# Minibinder design review: a DUF2642 domain-containing protein

The target is a DUF2642 domain-containing protein from Beijerinckiaceae.

Target sequence: MSDKDAVMKGLLEKLVSKAKNAHRDTKITTIAGATQIISGHSVQDQEIDIGEVSISWTDGTRTFLIPYSSIDHILMV

Starting binder sequence: SNLTFEEKEKAFAKAGAEKAHELLDWAAGKGYSKEDIREVAPLEIWAIDLMFWADNEDEQKEILEDLMKQMSDKPKELQKAFKKFVQALRKKRN

Folding the sequences together gives this model.
């Protein structure tokens, strides 16, 4: 979509991949201050989709969607 | 061994956070806008984790280039200071 979204997509792909390989959670903090966790321990309950403008996933009961423009920072925990 | 991987991760994050605070303090002292400073801080957090987990120097370079694209709309002196911060992370990691 935008150059910044394309760069964010690439950075997010790197961090999420490294977190999954290390069996670490990924904590996404939004500009509004909310946090969401992508589990690094349970692969069966998640379908992670790193799209052109947003990241989405499911924990088996809920679907999460966060636009890249809403992300403040991401940590591997 | 002397330090576990997790101990090395925490030490890197602590050292990175100290350098990150120095950059933000410098920027505030230079009179950069609060909006610019607030937008740099998340990129510093990204830089610390991405540089620690980078597999090699080529990946570190790729990450730096991507971070500088995120900084491209900031004042030039702020971009240069941020680049120095990321390069210091690379030196400490290597």
């Amino acid at each position: 979509m935008s150059d910044k979204d394309a760069v964010m997509k690439g950075l997010l792909e790197k961090l999420v991949s490294k977190a999954k390989n290390a069996h670490r959670d990924t904590k996404i903090t939004t500009i509004a201050g909310a946090t969401q966790i992508i589990s690094g321990h349970s692969v069966q309950d998640q379908e992670i989709d790193i799209g052109e403008v947003s990241i989405s996933w499911t924990d088996g009961t809920r679907t999460f969607l966060i636009p890249y423009s809403s992300i403040d920072h991401i940590l591997m925990v | 061994s002397n330090l576990t991987f997790e101990e090395k991760e925490k030490a890197f994050a602590k050292a990175g956070a100290e350098k990150a605070h120095e950059l933000l303090d410098w920027a505030a002292g230079k009179g950069y806008s609060k909006e610019d400073i607030r937008e740099v801080a998340p990129l510093e957090i990204w830089a610390i984790d991405l540089m620690f987990w980078a597999d090699n120097e080529d990946e570190q370079k790729e990450i730096l280039e991507d971070l500088m694209k995120q900084m491209s709309d900031k004042p030039k002196e702020l971009q240069k200071a941020f680049k120095k911060f990321v390069q210091a992370l690379r030196k400490k990691r290597n």

Nothing here is measured; all structures and effects on binding are a model's predictions.

## The target's basic patch

For E9D with W53I, the model expects binding to fall. In the starting design, Glu9 forms a salt bridge with target Arg24, while Trp53 lies against target Lys18, Ala22 and Met76. Both replacements are smaller and may fall short of those partners, but the mutant has no reliable pose, and neither edit can be blamed alone. Both are dropped.

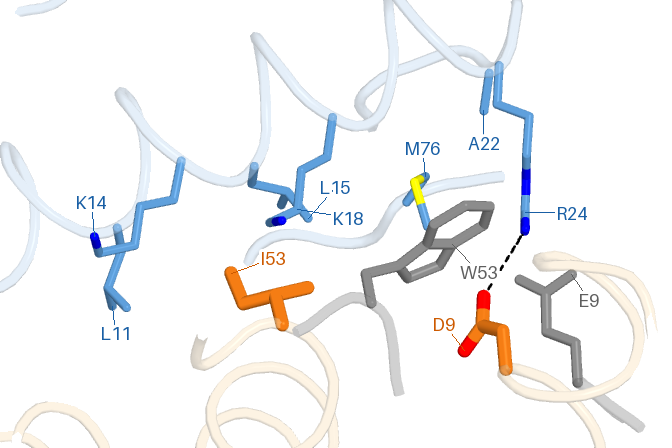
W53I and E9D, with old side chains in gray, new ones in orange, and target residues including Lys18, Ala22, Arg24 and Met76 in blue. In every panel, a dashed line is a polar contact in that particular model; the text counts only contacts that most of the models share.

After E59Q, the binder is expected to bind far more loosely. Its Glu59, on helix 3, pairs with target Lys18, and the model cannot place the mutant with confidence. Glutamine is similar in size but neutral, which suggests that the negative charge matters here. Glu59 stays.

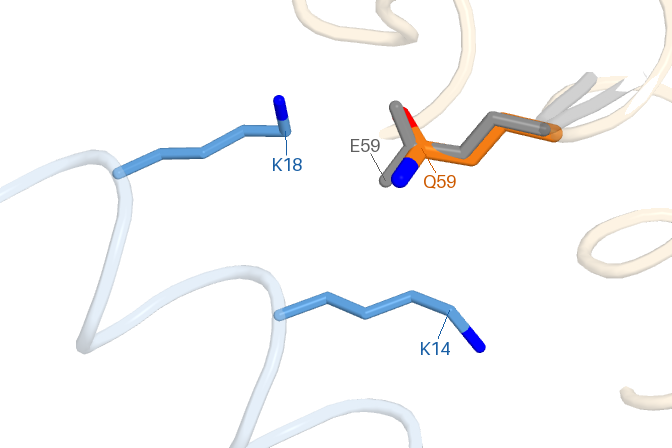
E59Q beside target Lys14 and Lys18.

## The hydrophobic face around target Leu11

The predicted affinity with W46L is a large improvement over the parent sequence. Trp46, on binder helix 2, contacts target Met8, Leu11, Leu12 and Ile74, whereas leucine contacts Met8 and Leu15. The smaller side chain may let its neighbours settle closer: binder Asp49 now rests against target Met76, and binder Leu50 and Glu59 reach target Lys14, although binder Pro42 leaves target Asp72. This mutant becomes the parent sequence.

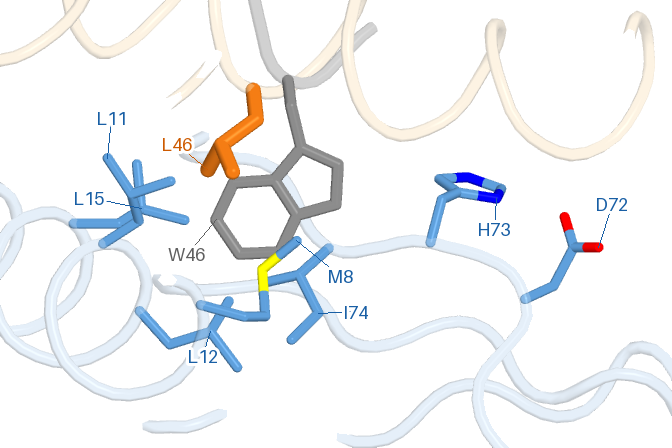
W46L among target Met8, Leu11, Leu12, Leu15 and Ile74.

L67V modifies binder helix 3, and the computed affinity falls. Leu67 only grazes target Leu11, while valine makes fuller contact with it, so the local contacts do not explain the decline. Elsewhere there are both gains and losses, including the loss of binder Asp49's packing against target Met76. The edit is not kept.

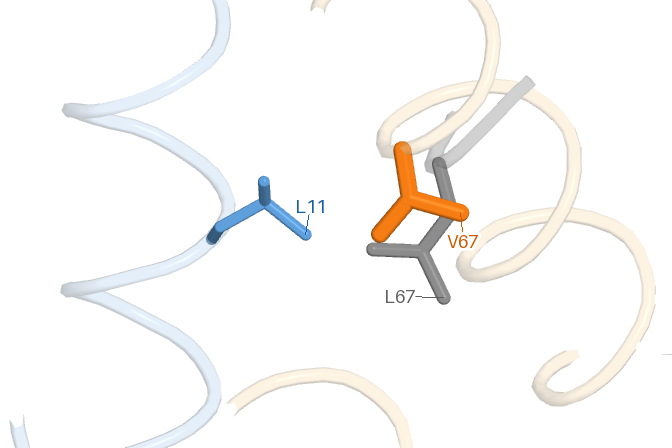
L67V next to target Leu11.

The mutant carrying L46R and Q70M is predicted to bind far less tightly than the parent sequence. Binder Leu46 sits against target Met8 and Leu15, and binder Gln70 hydrogen-bonds with target Lys4. No dependable pose emerges after the edits. A charge in a nonpolar patch is a plausible cause, as is the loss of the glutamine amide, but the two cannot be separated. Neither edit is retained.

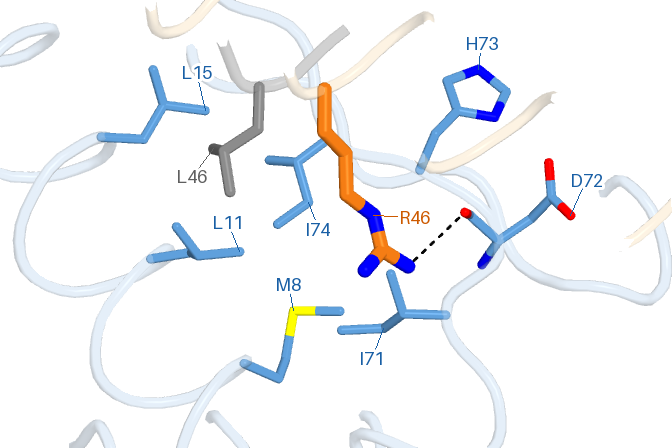
L46R with target Met8, Leu11, Leu15 and Ile71 through Ile74.

For L67H, the model expects binding to fall sharply. Binder Leu67 has only marginal contact with target Leu11, yet histidine here leaves the complex uncertain. The leucine may support the binder's own helix packing, where a polar ring would fit poorly. Leu67 stays.

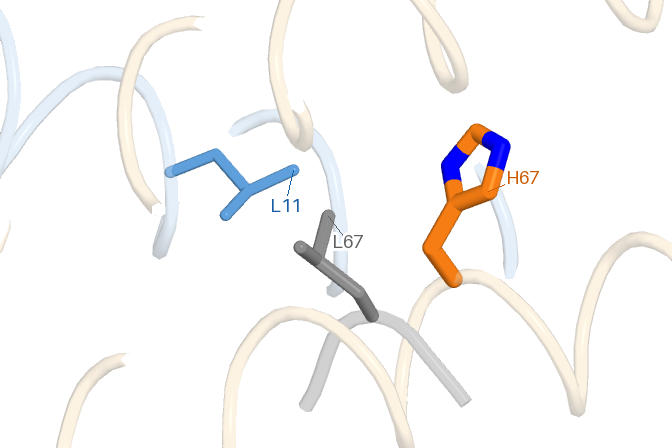
L67H near target Leu11.

After L67P, the binder is predicted to bind much more loosely. The light touch on target Leu11 gives way to a mutant with no trustworthy placement. Proline lacks the backbone hydrogen that a helix needs and probably distorts binder helix 3, which carries several interface residues. The parent sequence is unchanged.

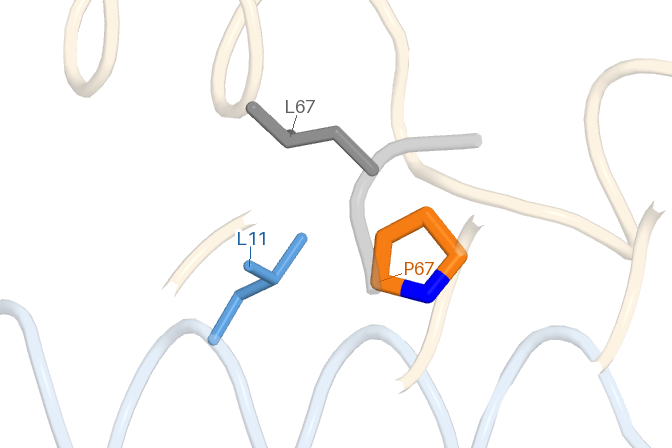
L67P alongside target Leu11.

## The target's strand and helix lysines

With I45K, predicted affinity improves over the parent sequence. Binder Ile45 lies on His73 and Leu75 of the target strand; lysine keeps the Leu75 contact and adds a hydrogen bond to the backbone of target Met76. A long aliphatic stem with a polar tip seems well suited to this strand. Binder Arg38 also gains a salt bridge with target Asp72, while binder Asp49 loses its own bond to the Met76 backbone. I45K joins W46L in the parent sequence.

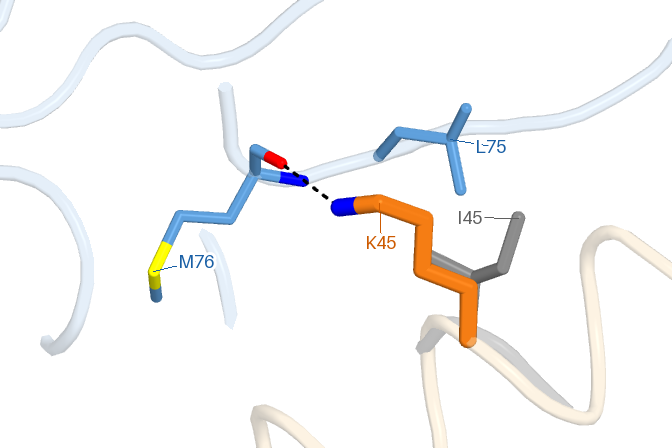
I45K at target Leu75 and Met76, with the old binder laid onto the new pose.

I63V trims a side chain on binder helix 3, and the modelled affinity holds steady. Both isoleucine and valine lean on target Lys14, so the extra carbon appears dispensable. The parent sequence keeps Ile63.

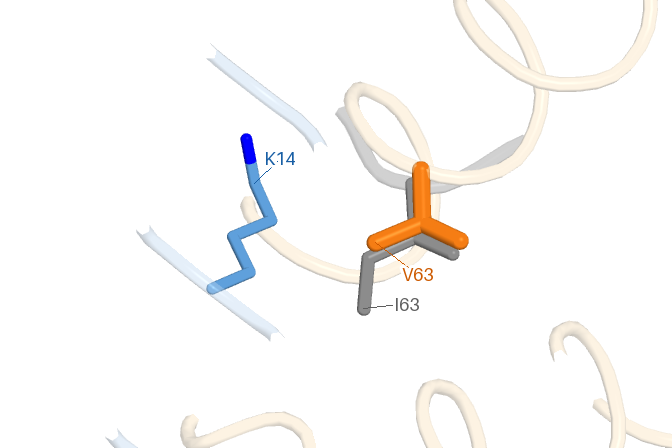
I63V beside target Lys14.

The W53E mutant is expected to bind far less tightly than the parent sequence. Binder Trp53 spreads across target Lys18, Ala22 and Met76, and with glutamate the model finds no convincing arrangement. An acid might look attractive near a lysine, but this site seems to need a broad nonpolar surface. Trp53 stays.

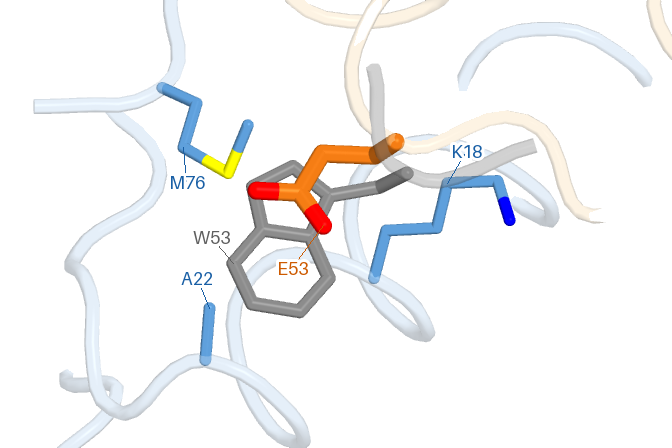
W53E with target Lys18, Ala22 and Met76.

For L46M, the model expects binding to fall. In the current parent sequence, Leu46 spans Leu11 and Leu15 on the target helix and Ile74 on its strand. Methionine touches only the strand, at His73 and Ile74, and binder Arg38 loses its salt bridge with target Asp72. Compact, branched leucine may fill this space better than flexible methionine or bulky tryptophan, and it is retained.

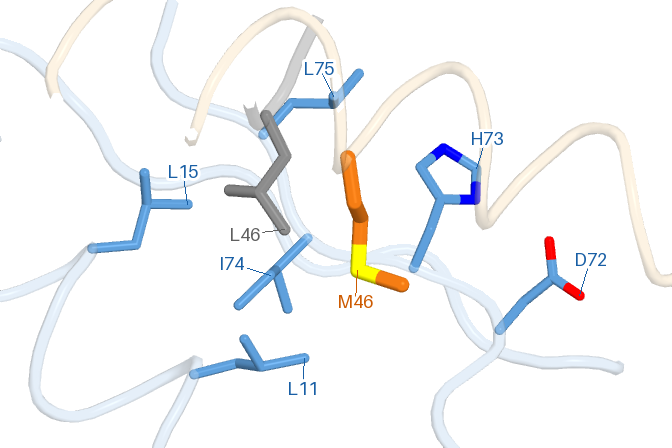
L46M among target Leu11, Leu15, His73 and Ile74.

After E59R, the binder is expected to bind far more loosely. The edit replaces the acid paired with target Lys18 by a positive charge, and the pose becomes unreliable. Repulsion may contribute, but the neutral E59Q also fares very badly, so losing the acid is the simplest shared explanation. Glu59 is kept.

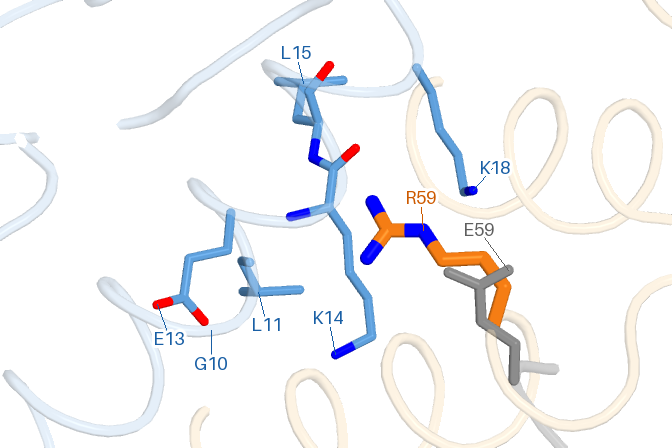
E59R near target Lys14 and Lys18, with the mutant laid onto the earlier design's pose.

## Binder helix 2 and its surroundings

The affinity predicted for L3E with D49Q marks a steep decline from the parent sequence. Binder position 3, in a loop, makes no lasting target contact as either residue. Binder Gln49 trades packing against target Met76 for a hydrogen bond to its backbone and contact with target Leu75, which binder Lys45 loses. Competition for the strand is possible, but an effect of L3E on the fold cannot be excluded. Both edits are dropped.

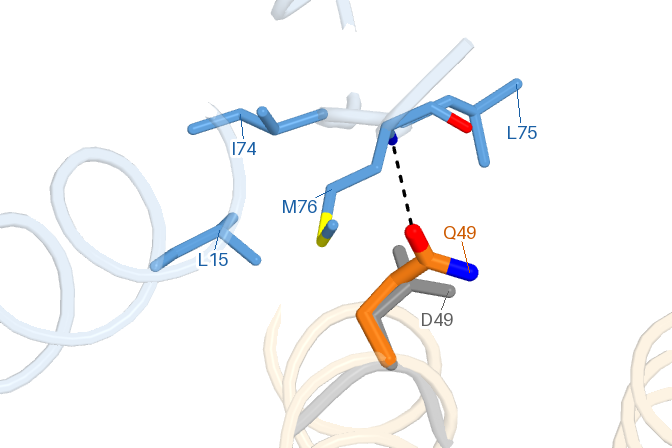
D49Q near target Leu15, Ile74, Leu75 and Met76, with the old binder laid onto the new pose.

K45R swaps one basic binder residue for another, and the computed affinity stays level. Arginine preserves the contact with target Leu75 and the hydrogen bond to the target Met76 backbone. It also approaches the like charge of target Arg24, at no evident net cost. Lys45 remains in the parent sequence.

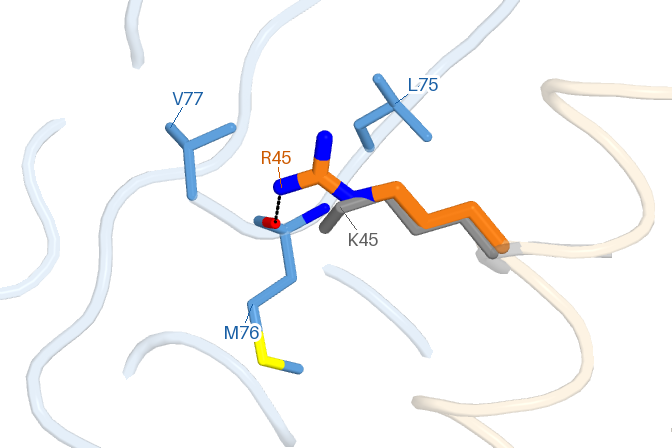
K45R beside target Leu75, Met76 and Val77.

The E44M mutant is predicted to bind much less tightly than the parent sequence. Neither side chain at binder position 44 steadily engages the target, so direct contacts offer no explanation. The effect may be indirect, since the binder loses salt bridges to target Asp72 and Lys14, and its Leu46 leaves target Ile74. Glu44 stays.

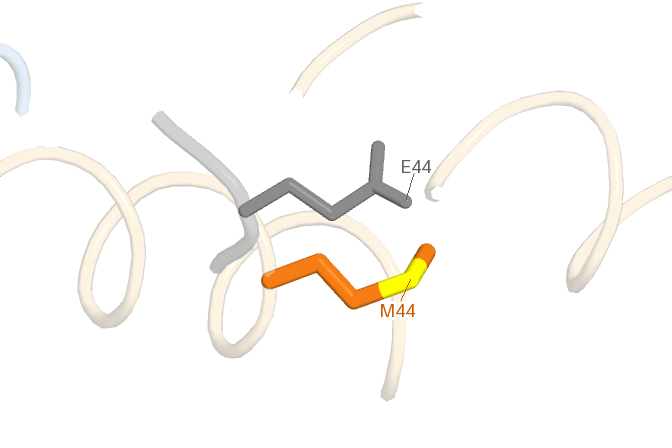
E44M on the binder, with no target residue close enough to be drawn.

For D49V, the model expects binding to fall steeply. Binder Asp49 rests on target Met76; valine keeps that contact and adds target Leu15, but the whole pose shifts. Binder Arg38 parts from target Asp72, and binder Lys45 from target Leu75. The same contacts vanish in the mutant containing D49Q, which suggests that aspartate helps align helix 2 with the strand. The edit is rejected.

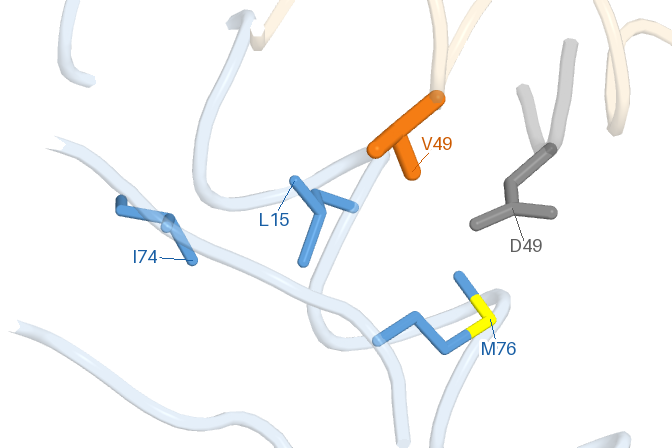
D49V with target Leu15, Ile74 and Met76.

After A13K and P42G together, the binder is predicted to bind more tightly. Its Ala13, on helix 1, has no stable target contact, whereas lysine hydrogen-bonds to the backbone of target Met76 despite lying near target Arg24. Binder Pro42 sits against target His73, while glycine only brushes Asp72 and His73. Removing the ring may let helix 2 adjust, as binder Lys45 now reaches target His73 and binder Asp49 regains its bond to the target Met76 backbone. Neither edit is tested alone, and both are carried forward.

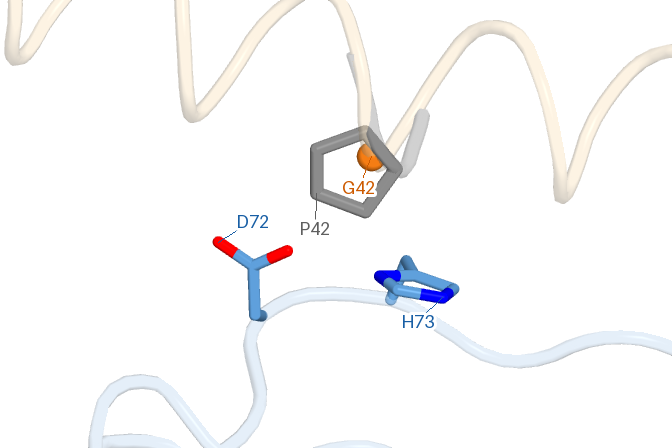
P42G at target Asp72 and His73, with the old binder laid onto the new pose.

## The interface as a whole

The best design in the series carries A13K, P42G, I45K and W46L. It is predicted to bind far better than the starting design, through a confidently modelled interface.

Final binder sequence: SNLTFEEKEKAFKKAGAEKAHELLDWAAGKGYSKEDIREVAGLEKLAIDLMFWADNEDEQKEILEDLMKQMSDKPKELQKAFKKFVQALRKKRN

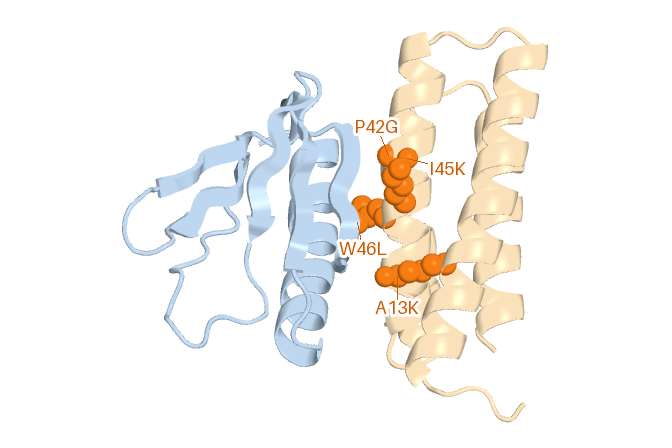
The final complex, with the target in pale blue, the binder in pale orange, and side chains that differ from the start as orange spheres.

The predictions favor a hydrophobic centre with side chains of fitting size: leucine at binder position 46 against target Met8 and Leu11, and tryptophan at 53 across target Lys18, Ala22 and Met76. Beside it, target Lys14 and Lys18 call for acidic partners. The evidence is strongest for binder Glu59; binder Asp55 and Glu62 form similar salt bridges but are untested. Binder position 63 accepts isoleucine or valine.

Along the target strand, the predictions favor lysine or arginine at binder position 45 and aspartate at 49, with binder Lys13 and Gly42 supported only as a pair. They argue against neutralizing or reversing binder Glu59, putting an acid at 53, or placing valine at 49. They also favor leaving binder Glu44 and Leu67 alone: although these have little or no contact with the target, every replacement tried lowers predicted binding.